# Mutating a nanobody against a DUF982 protein

An arginine in a short loop stands out at this site, which is otherwise mostly helix surface, with small and aliphatic side chains among charged ones. The target is a DUF982 domain-containing protein from the Rhizobium/Agrobacterium group.

Target sequence: MRRDFWDQPVEVIIGDGDHLKSIRNSRDALAYLMTSWPPEKAASFAVAKRICTDAVDGRADSSAAALAFKAAAEEAGILR

Starting nanobody (VHH): EVQLVESGGRLVRTGGSLRLSCAASGFTSSILLYGWFRQAPGKEREVVAAIIVASGYTTHASFVKGRFTISRDNAKNTVYLQMNSLKPEDTAVYYCAALGISYSDPGRTYWYWGQGTQVTVSS

Folding the sequences together gives this model.
């Protein structure tokens, strides 16, 4: 089993900015991408979804998923 | 396969500037993102900056605080790291990295790494 915890959690802003969620692994990142992402999805979202999917399935490094997720969250304006 | 060759690392004074280059060759059409990483002696390799190929969006580690900027020349398959206001703690081997879809196994993604280029910042 590949290691699935990220060295540095990625904190994202939920809702109207009142709450934070700490994303610590690729499975939680993928769930957030699929269920909670803002409606306007840039190309970085698609890349993050692909890499997080691959990481959950053991086909990509979890560090790659963390980086791609952070970039997508930053572009979407939800990175803390 | 993707090959990455870094250049530009050298000795610079505190407060100085330096531009690193990374030339990418091979199966580069499958690359999803490029990154710069660094590793100081006795420390783990850490991400410095990354650029998403499809969008051009960039992200930087908080410890660079706007001093470093990743950029890419799409026409030349070259990625850069502009490093300003250098500090002794920036001393490290800097690695260019690419995350790409495997040509032989398109269901997998791999990190491709350059050989590294040494940056030394003196007081």
């Amino acid at each position: 089993m590949r290691r699935d915890f990220w060295d540095q959690p990625v904190e994202v802003i939920i809702g109207d900015g009142d709450h934070l969620k700490s994303i610590r692994n690729s499975r939680d990142a993928l769930a957030y991408l699929m269920t909670s992402w803002p409606p306007e999805k840039a190309a970085s979202f698609a890349v993050a979804k692909r890499i997080c999917t691959d990481a959950v399935d053991g086909r990509a490094d979890s560090s790659a998923a963390a980086l791609a997720f952070k970039a997508a969250a930053e572009e979407a304006g939800i990175l803390r | 396969e993707v090959q990455l060759v870094e250049s530009g690392g050298r000795l610079v004074r505190t407060g100085g500037s330096l531009r690193l280059s990374c030339a990418a060759s091979g199966f580069t059409s499958s690359i999803l993102l490029y990154g710069w990483f660094r590793q100081a002696p006795g420390k783990e390799r850490e991400v410095v900056a990354a650029i998403i190929v499809a969008s051009g969006y960039t992200t930087h580690a908080s410890f660079v605080k706007g001093r470093f900027t990743i950029s890419r020349d799409n026409a030349k398959n070259t990625v850069y790291l502009q490093m300003n206001s250098l500090k002794p703690e920036d001393t490290a081997v800097y690695y260019c990295a690419a995350l790409g879809i495997s040509y032989s196994d398109p269901g997998r993604t791999y990190w491709y790494w350059g050989q590294g280029t040494q940056v030394t910042v003196s007081s």

All structures and outcomes here were predicted computationally, and none was tested by experiment. Numbering is sequential along each chain, not an antibody scheme.

In the starting model, the binder's CDR3 backbone hydrogen-bonded to that arginine, target R59. CDR2 lay against target S44, V47, L67, A71, E74 and E75, while binder L32, L99 and W111 together covered target I51, A64 and L67. Each variant was made from the best design at that point, called the parent.

## 1. Positions 57 and 99

Mutating Y to F at position 57 and L to I at position 99 raised predicted binding. In CDR2, residue 57 shed its hydroxyl and stayed against target E74 and E75, but left A71. In CDR3, I99 kept the hydrophobic contacts with target I51 and A64.

Elsewhere, binder L33 reached target L67 and binder T109 hydrogen-bonded to target D54, while bonds to target S44 and K70 disappeared. The gain may reflect this resettling, and neither mutation can be credited alone. Both were carried forward.

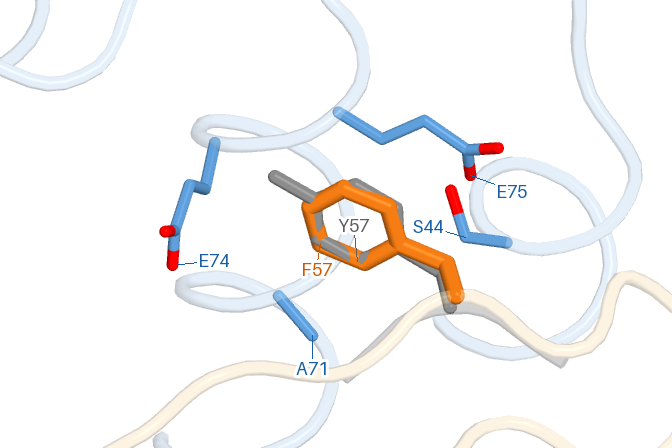
Y to F at position 57, with the old side chain gray, the new one orange, and target S44, A71, E74 and E75 blue. Here and below, any dashes link polar atoms that lie close in one sampled model; the text follows the consensus of the predictions, so the two can differ.

## 2. Positions 54, 103 and 108

In the model, A to S at position 54, Y to G at position 103 and R to P at position 108 appeared to compromise binding severely. Binder residue 54 (CDR2) only grazed the target, and 103 (CDR3) made no lasting contact. CDR3's R108 had bonded to the backbone of target G58 and rested against R59. With proline there, its neighbours G107 and T109 lost their backbone bonds to R59, suggesting a distorted loop.

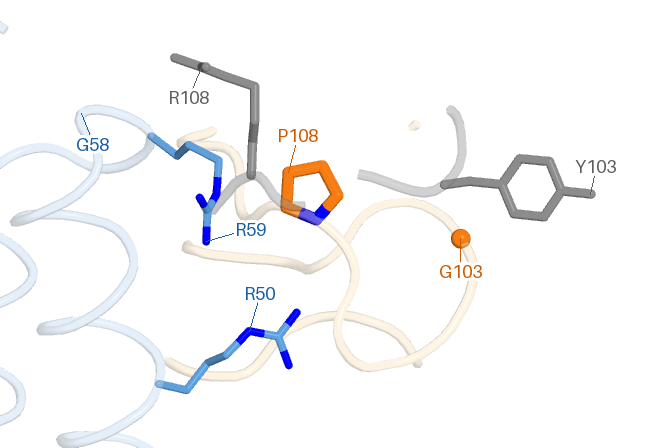
R to P at position 108 and Y to G at position 103, with target R50, G58 and R59.

## 3. Positions 54 and 108

Against the parent, A to S at position 54 plus R to P at position 108 was predicted to be far weaker. The binder could not be placed reliably. Keeping Y103 therefore rescued nothing, and proline beside the target loop remained the likelier culprit.

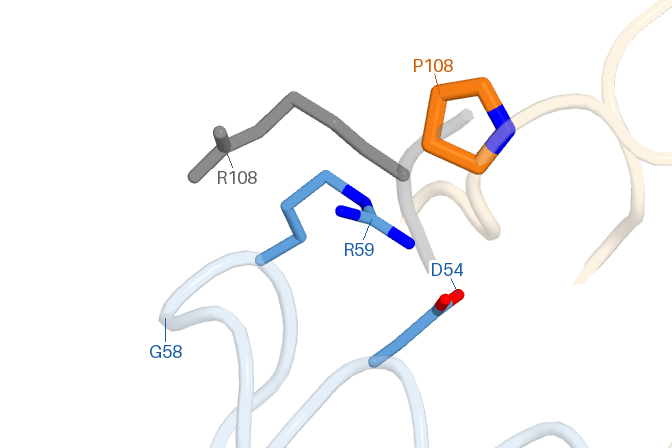
R to P at position 108, with target D54, G58 and R59.

## 4. Positions 33 and 50

With L to F at position 33 and A to Y at position 50, predicted binding fell sharply. These CDR1 and CDR2 residues had both touched target L67. Two aromatic rings may have overcrowded that spot, though no trustworthy complex emerged to show it.

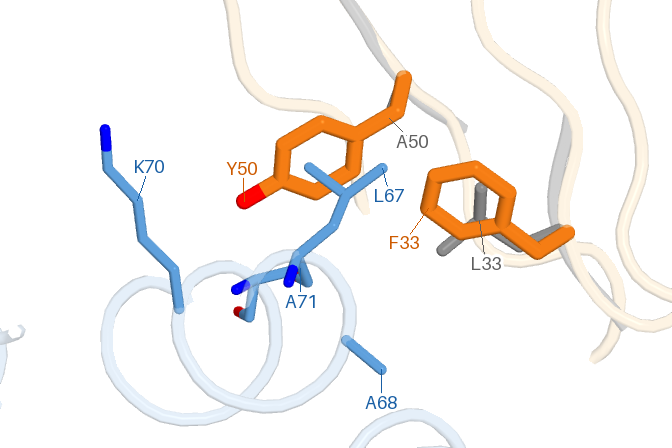
A to Y at position 50 and L to F at position 33, overlaid on the parent's pose, with target L67, A68, K70 and A71.

## 5. Positions 52, 54 and 108

Combining I to L at position 52, A to S at position 54 and R to S at position 108 appeared to damage modelled binding badly. CDR2's I52 had fitted against target S44 and A71, and R108 against the target loop. Either patch could have suffered, but the new placement was too uncertain to tell.

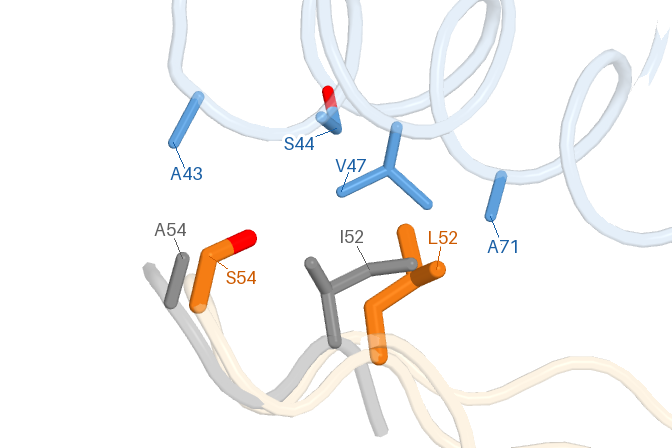
I to L at position 52 and A to S at position 54, with target A43, S44, V47 and A71.

## 6. Positions 32 and 106

L to W at position 32 with P to L at position 106 gave much weaker computed binding than the parent. CDR1's L32 had met target I51, and the backbone of CDR3's P106 had bonded to target R50. Excess bulk or a looser loop could explain the loss, but the variant had no dependable structure.

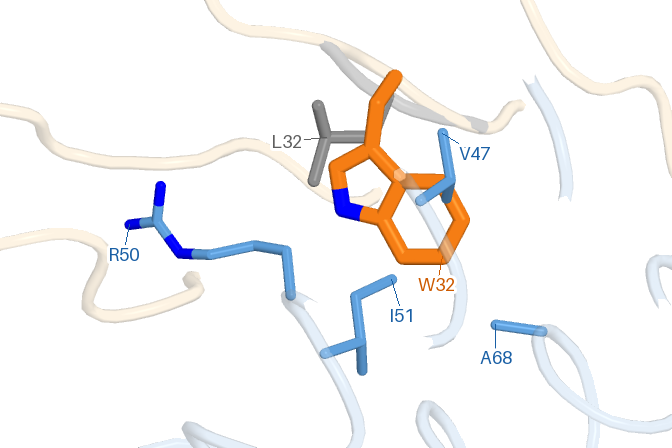
L to W at position 32, overlaid on the parent's pose, with target V47, R50, I51 and A68.

## 7. Positions 52, 99 and 107

After I to L at position 52, I to F at position 99 and G to V at position 107, predicted binding dropped steeply. No clear binding mode emerged. Phenylalanine may have been too large beside target I51 and A64, or valine may have strained the backbone that bonded to target R59.

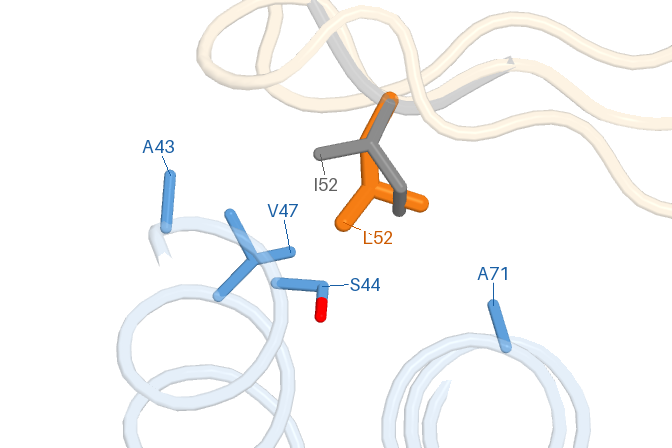
I to L at position 52, overlaid on the parent's pose, with target A43, S44, V47 and A71.

## 8. Positions 33, 55 and 108

By prediction, L to R at position 33, S to G at position 55 and R to S at position 108 greatly impaired binding. The geometry was unresolved. CDR2's S55 had been peripheral, so likelier costs were a charge beside hydrophobic target L67 and the loss of R108's reach to the loop.

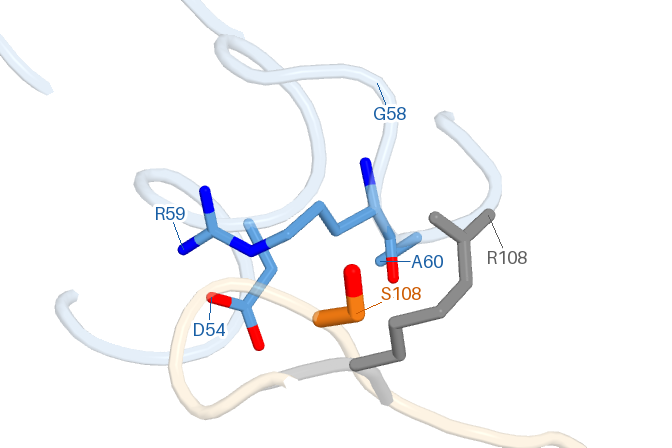
R to S at position 108, overlaid on the parent's pose, with target D54, G58, R59 and A60.

## 9. Positions 57 and 59

Relative to the parent, F to H at position 57 and T to Y at position 59 were modelled as far weaker. In CDR2, H57 hydrogen-bonded to target E75, and Y59 spread across target L67, K70, A71, E74 and L79. However, the threonine's bond to E74 vanished, as did binder P106's bond to target R50. Broader contact apparently did not compensate.

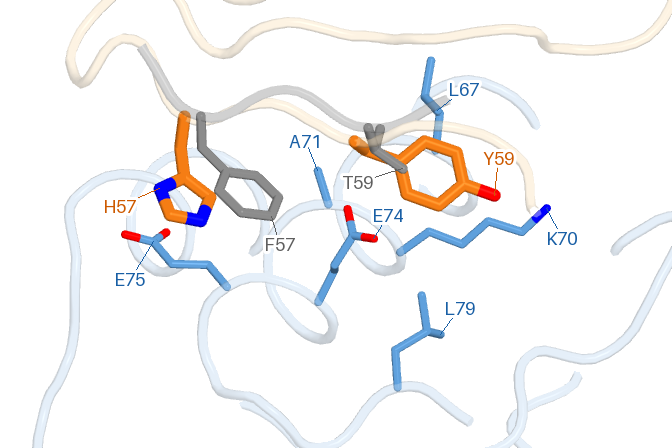
T to Y at position 59 and F to H at position 57, with target L67, K70, A71, E74, E75 and L79.

## 10. Positions 53, 54 and 99

With V to A at position 53, A to S at position 54 and I to V at position 99, predicted binding went up. In CDR2, residue 53 still made no stable contact, and S54 only brushed target A43 and V47. The smaller V99 retained target I51 and A64.

Binder L33 shifted from target L67 to A68, and binder T109 let go of target D54. These contacts do not clearly explain the gain, but S54 now looked an unlikely cause of the earlier losses. This variant became the parent.

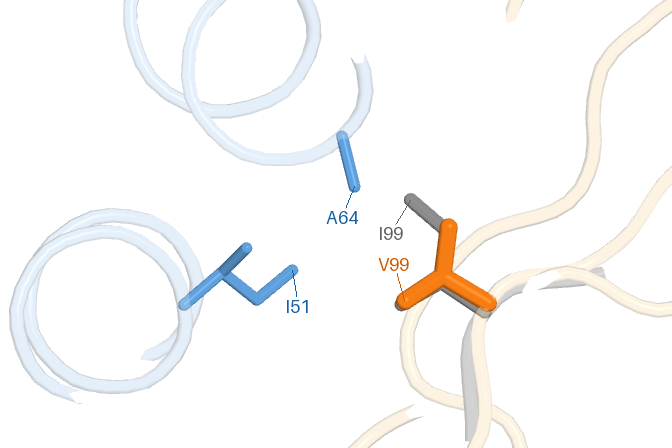
I to V at position 99, with target I51 and A64.

## 11. Positions 33 and 58

L to F at position 33 plus T to R at position 58 appeared to undermine computed binding heavily. The model found no convincing arrangement. CDR2's T58 had only skimmed target E74, whereas L33 sat against target A68, so crowding by phenylalanine was again plausible.

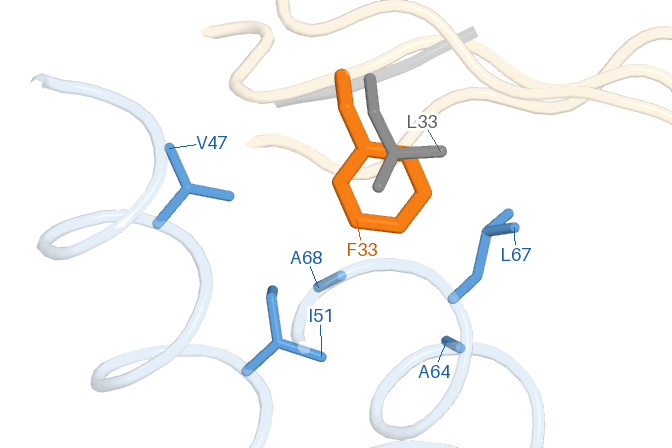
L to F at position 33, with target V47, I51, A64, L67 and A68.

## 12. Positions 56, 58 and 108

Compared with the parent, G to S at position 56, T to R at position 58 and R to G at position 108 were predicted to be weaker. Both CDR2 positions stayed marginal to the interface. Glycine had no side chain to lay against target R59, which may account for the decline.

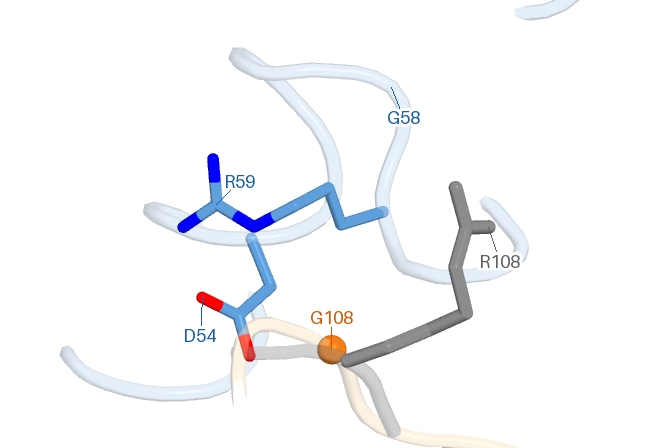
R to G at position 108, with target D54, G58 and R59.

## 13. Positions 106, 108 and 109

Mutating P to D at position 106, R to D at position 108 and T to L at position 109 sent predicted binding far down. This CDR3 stretch had held target R50 and R59. Acids might seem natural partners for those arginines, yet no reliable complex formed, perhaps because the loop's shape changed.

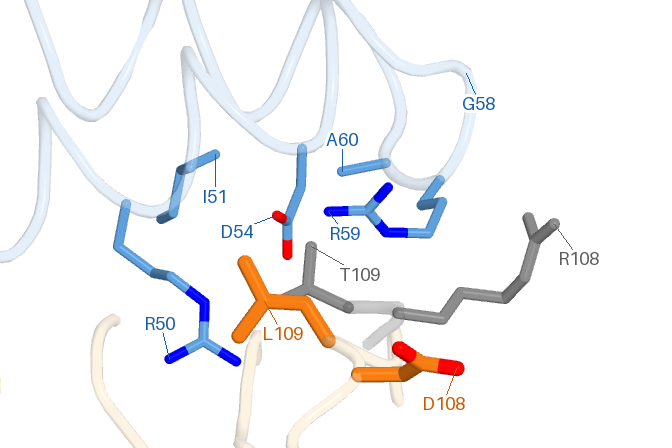
T to L at position 109 and R to D at position 108, with target R50, I51, D54, G58, R59 and A60.

## 14. Positions 101 and 108

In the calculation, I to V at position 101 and R to D at position 108 appeared to weaken binding greatly. CDR3's V101 still touched target R50, D108 formed a salt bridge with target R59, and hydrogen bonds to target K70 appeared. But binder V99 lost target A64, and binder W111 lost its bond to target S63. The polar gains may have come at the expense of the central fit.

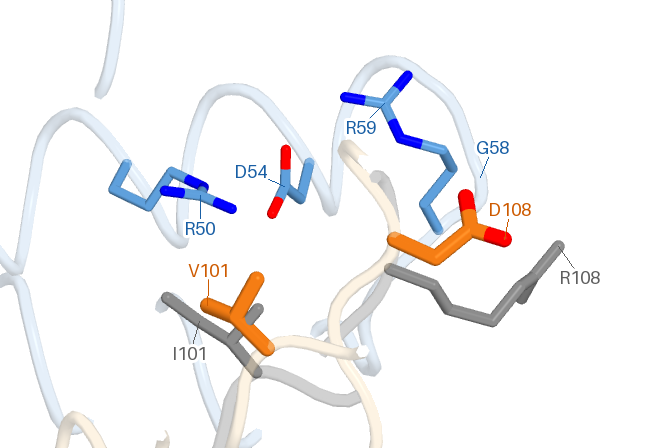
R to D at position 108 and I to V at position 101, with target R50, D54, G58 and R59.

## 15. Positions 57 and 99

F to Y at position 57 with V to L at position 99 came out far weaker than the parent in predicted binding. F57 had covered target A71, E74 and E75, and V99 had met I51 and A64. Restoring the starting residues left the placement uncertain. The direction agreed with variant 1, but contacts do not explain the size, since both residues had fitted originally.

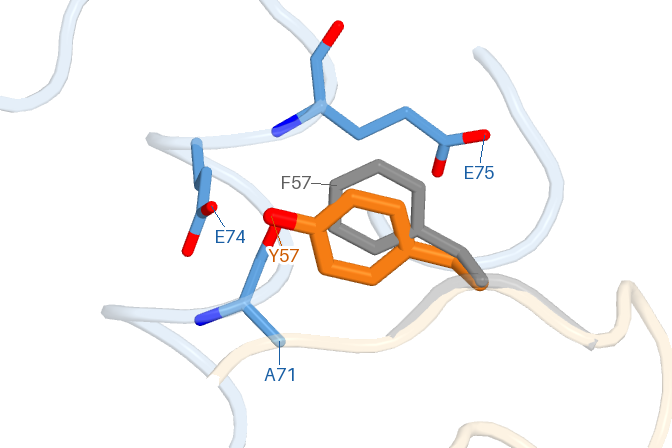
F to Y at position 57, overlaid on the parent's pose, with target A71, E74 and E75.

## 16. Positions 50 and 54

With A to V at position 50 and S to G at position 54, expected binding plunged. No credible docking remained. Binder A50 had sat against target L67, where even valine may be too big, although glycine could also have loosened CDR2.

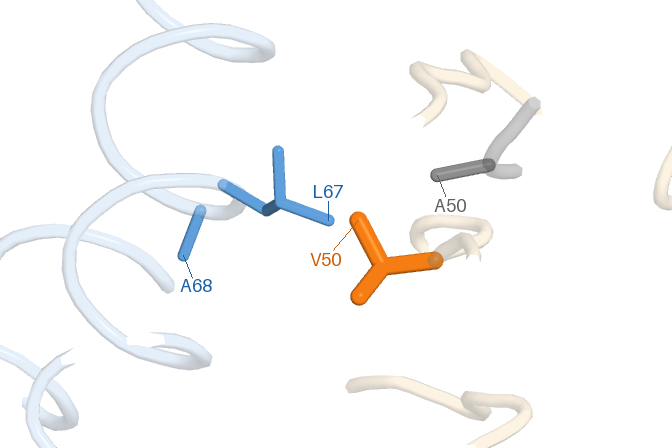
A to V at position 50, with target L67 and A68.

## 17. Positions 57 and 107

F to N at position 57 and G to Q at position 107 appeared to compromise modelled binding severely. N57 bonded to the backbone of target A71 and still touched E75, but gave up E74. Q107 kept the backbone bond to target R59, while binder V99 lost target I51. Reduced nonpolar packing is a plausible cause.

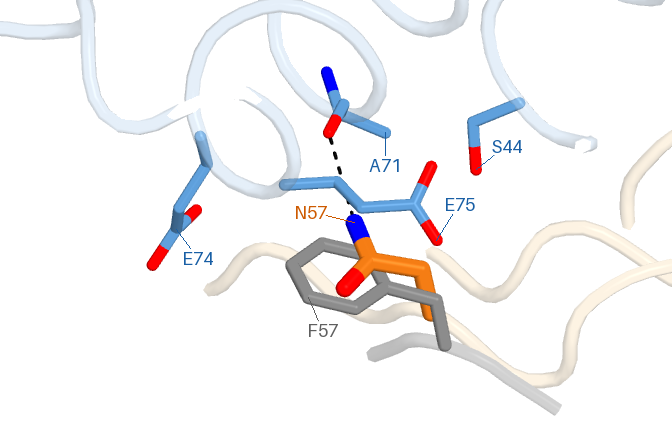
F to N at position 57, with target S44, A71, E74 and E75.

## The resulting design and what the target favors

Variant 10 was the best overall, predicted to bind far better than the start, with moderate confidence in its interface. It carried A53, S54, F57 and V99.

Final sequence: EVQLVESGGRLVRTGGSLRLSCAASGFTSSILLYGWFRQAPGKEREVVAAIIASSGFTTHASFVKGRFTISRDNAKNTVYLQMNSLKPEDTAVYYCAAVGISYSDPGRTYWYWGQGTQVTVSS

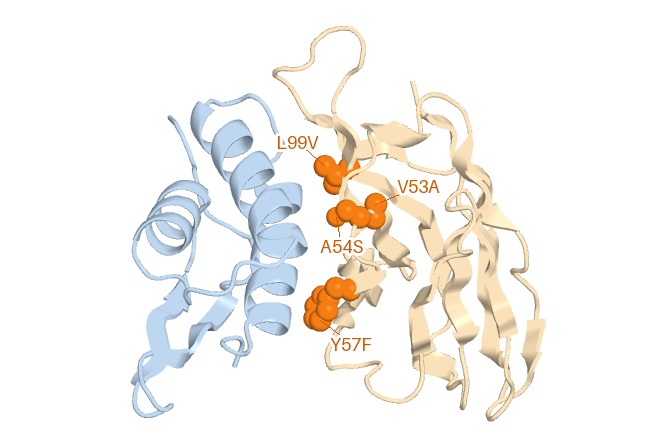
The final complex, with the target pale blue, the binder pale orange and side chains that differ from the start as orange spheres.

No mutation was tried alone, so preferences at single positions are inferences. Over target I51, A64, L67 and A68, the predictions favored modest aliphatic side chains: binder L32, L33, A50 and V99, alongside the unchanged framework V47 and CDR3 W111. In CDR2, they favored I52 against target S44 and V47, phenylalanine at 57 across target A71, E74 and E75, and a small hydrogen-bonding threonine at 59.

At target R50 and R59, they favored keeping binder P106, G107, R108 and T109, a stretch that worked largely through backbone hydrogen bonds. Every variant that replaced R108 did worse. The predictions also argued against extra bulk or charge over the hydrophobic centre, and against trading existing packing for a new salt bridge or hydrogen bond.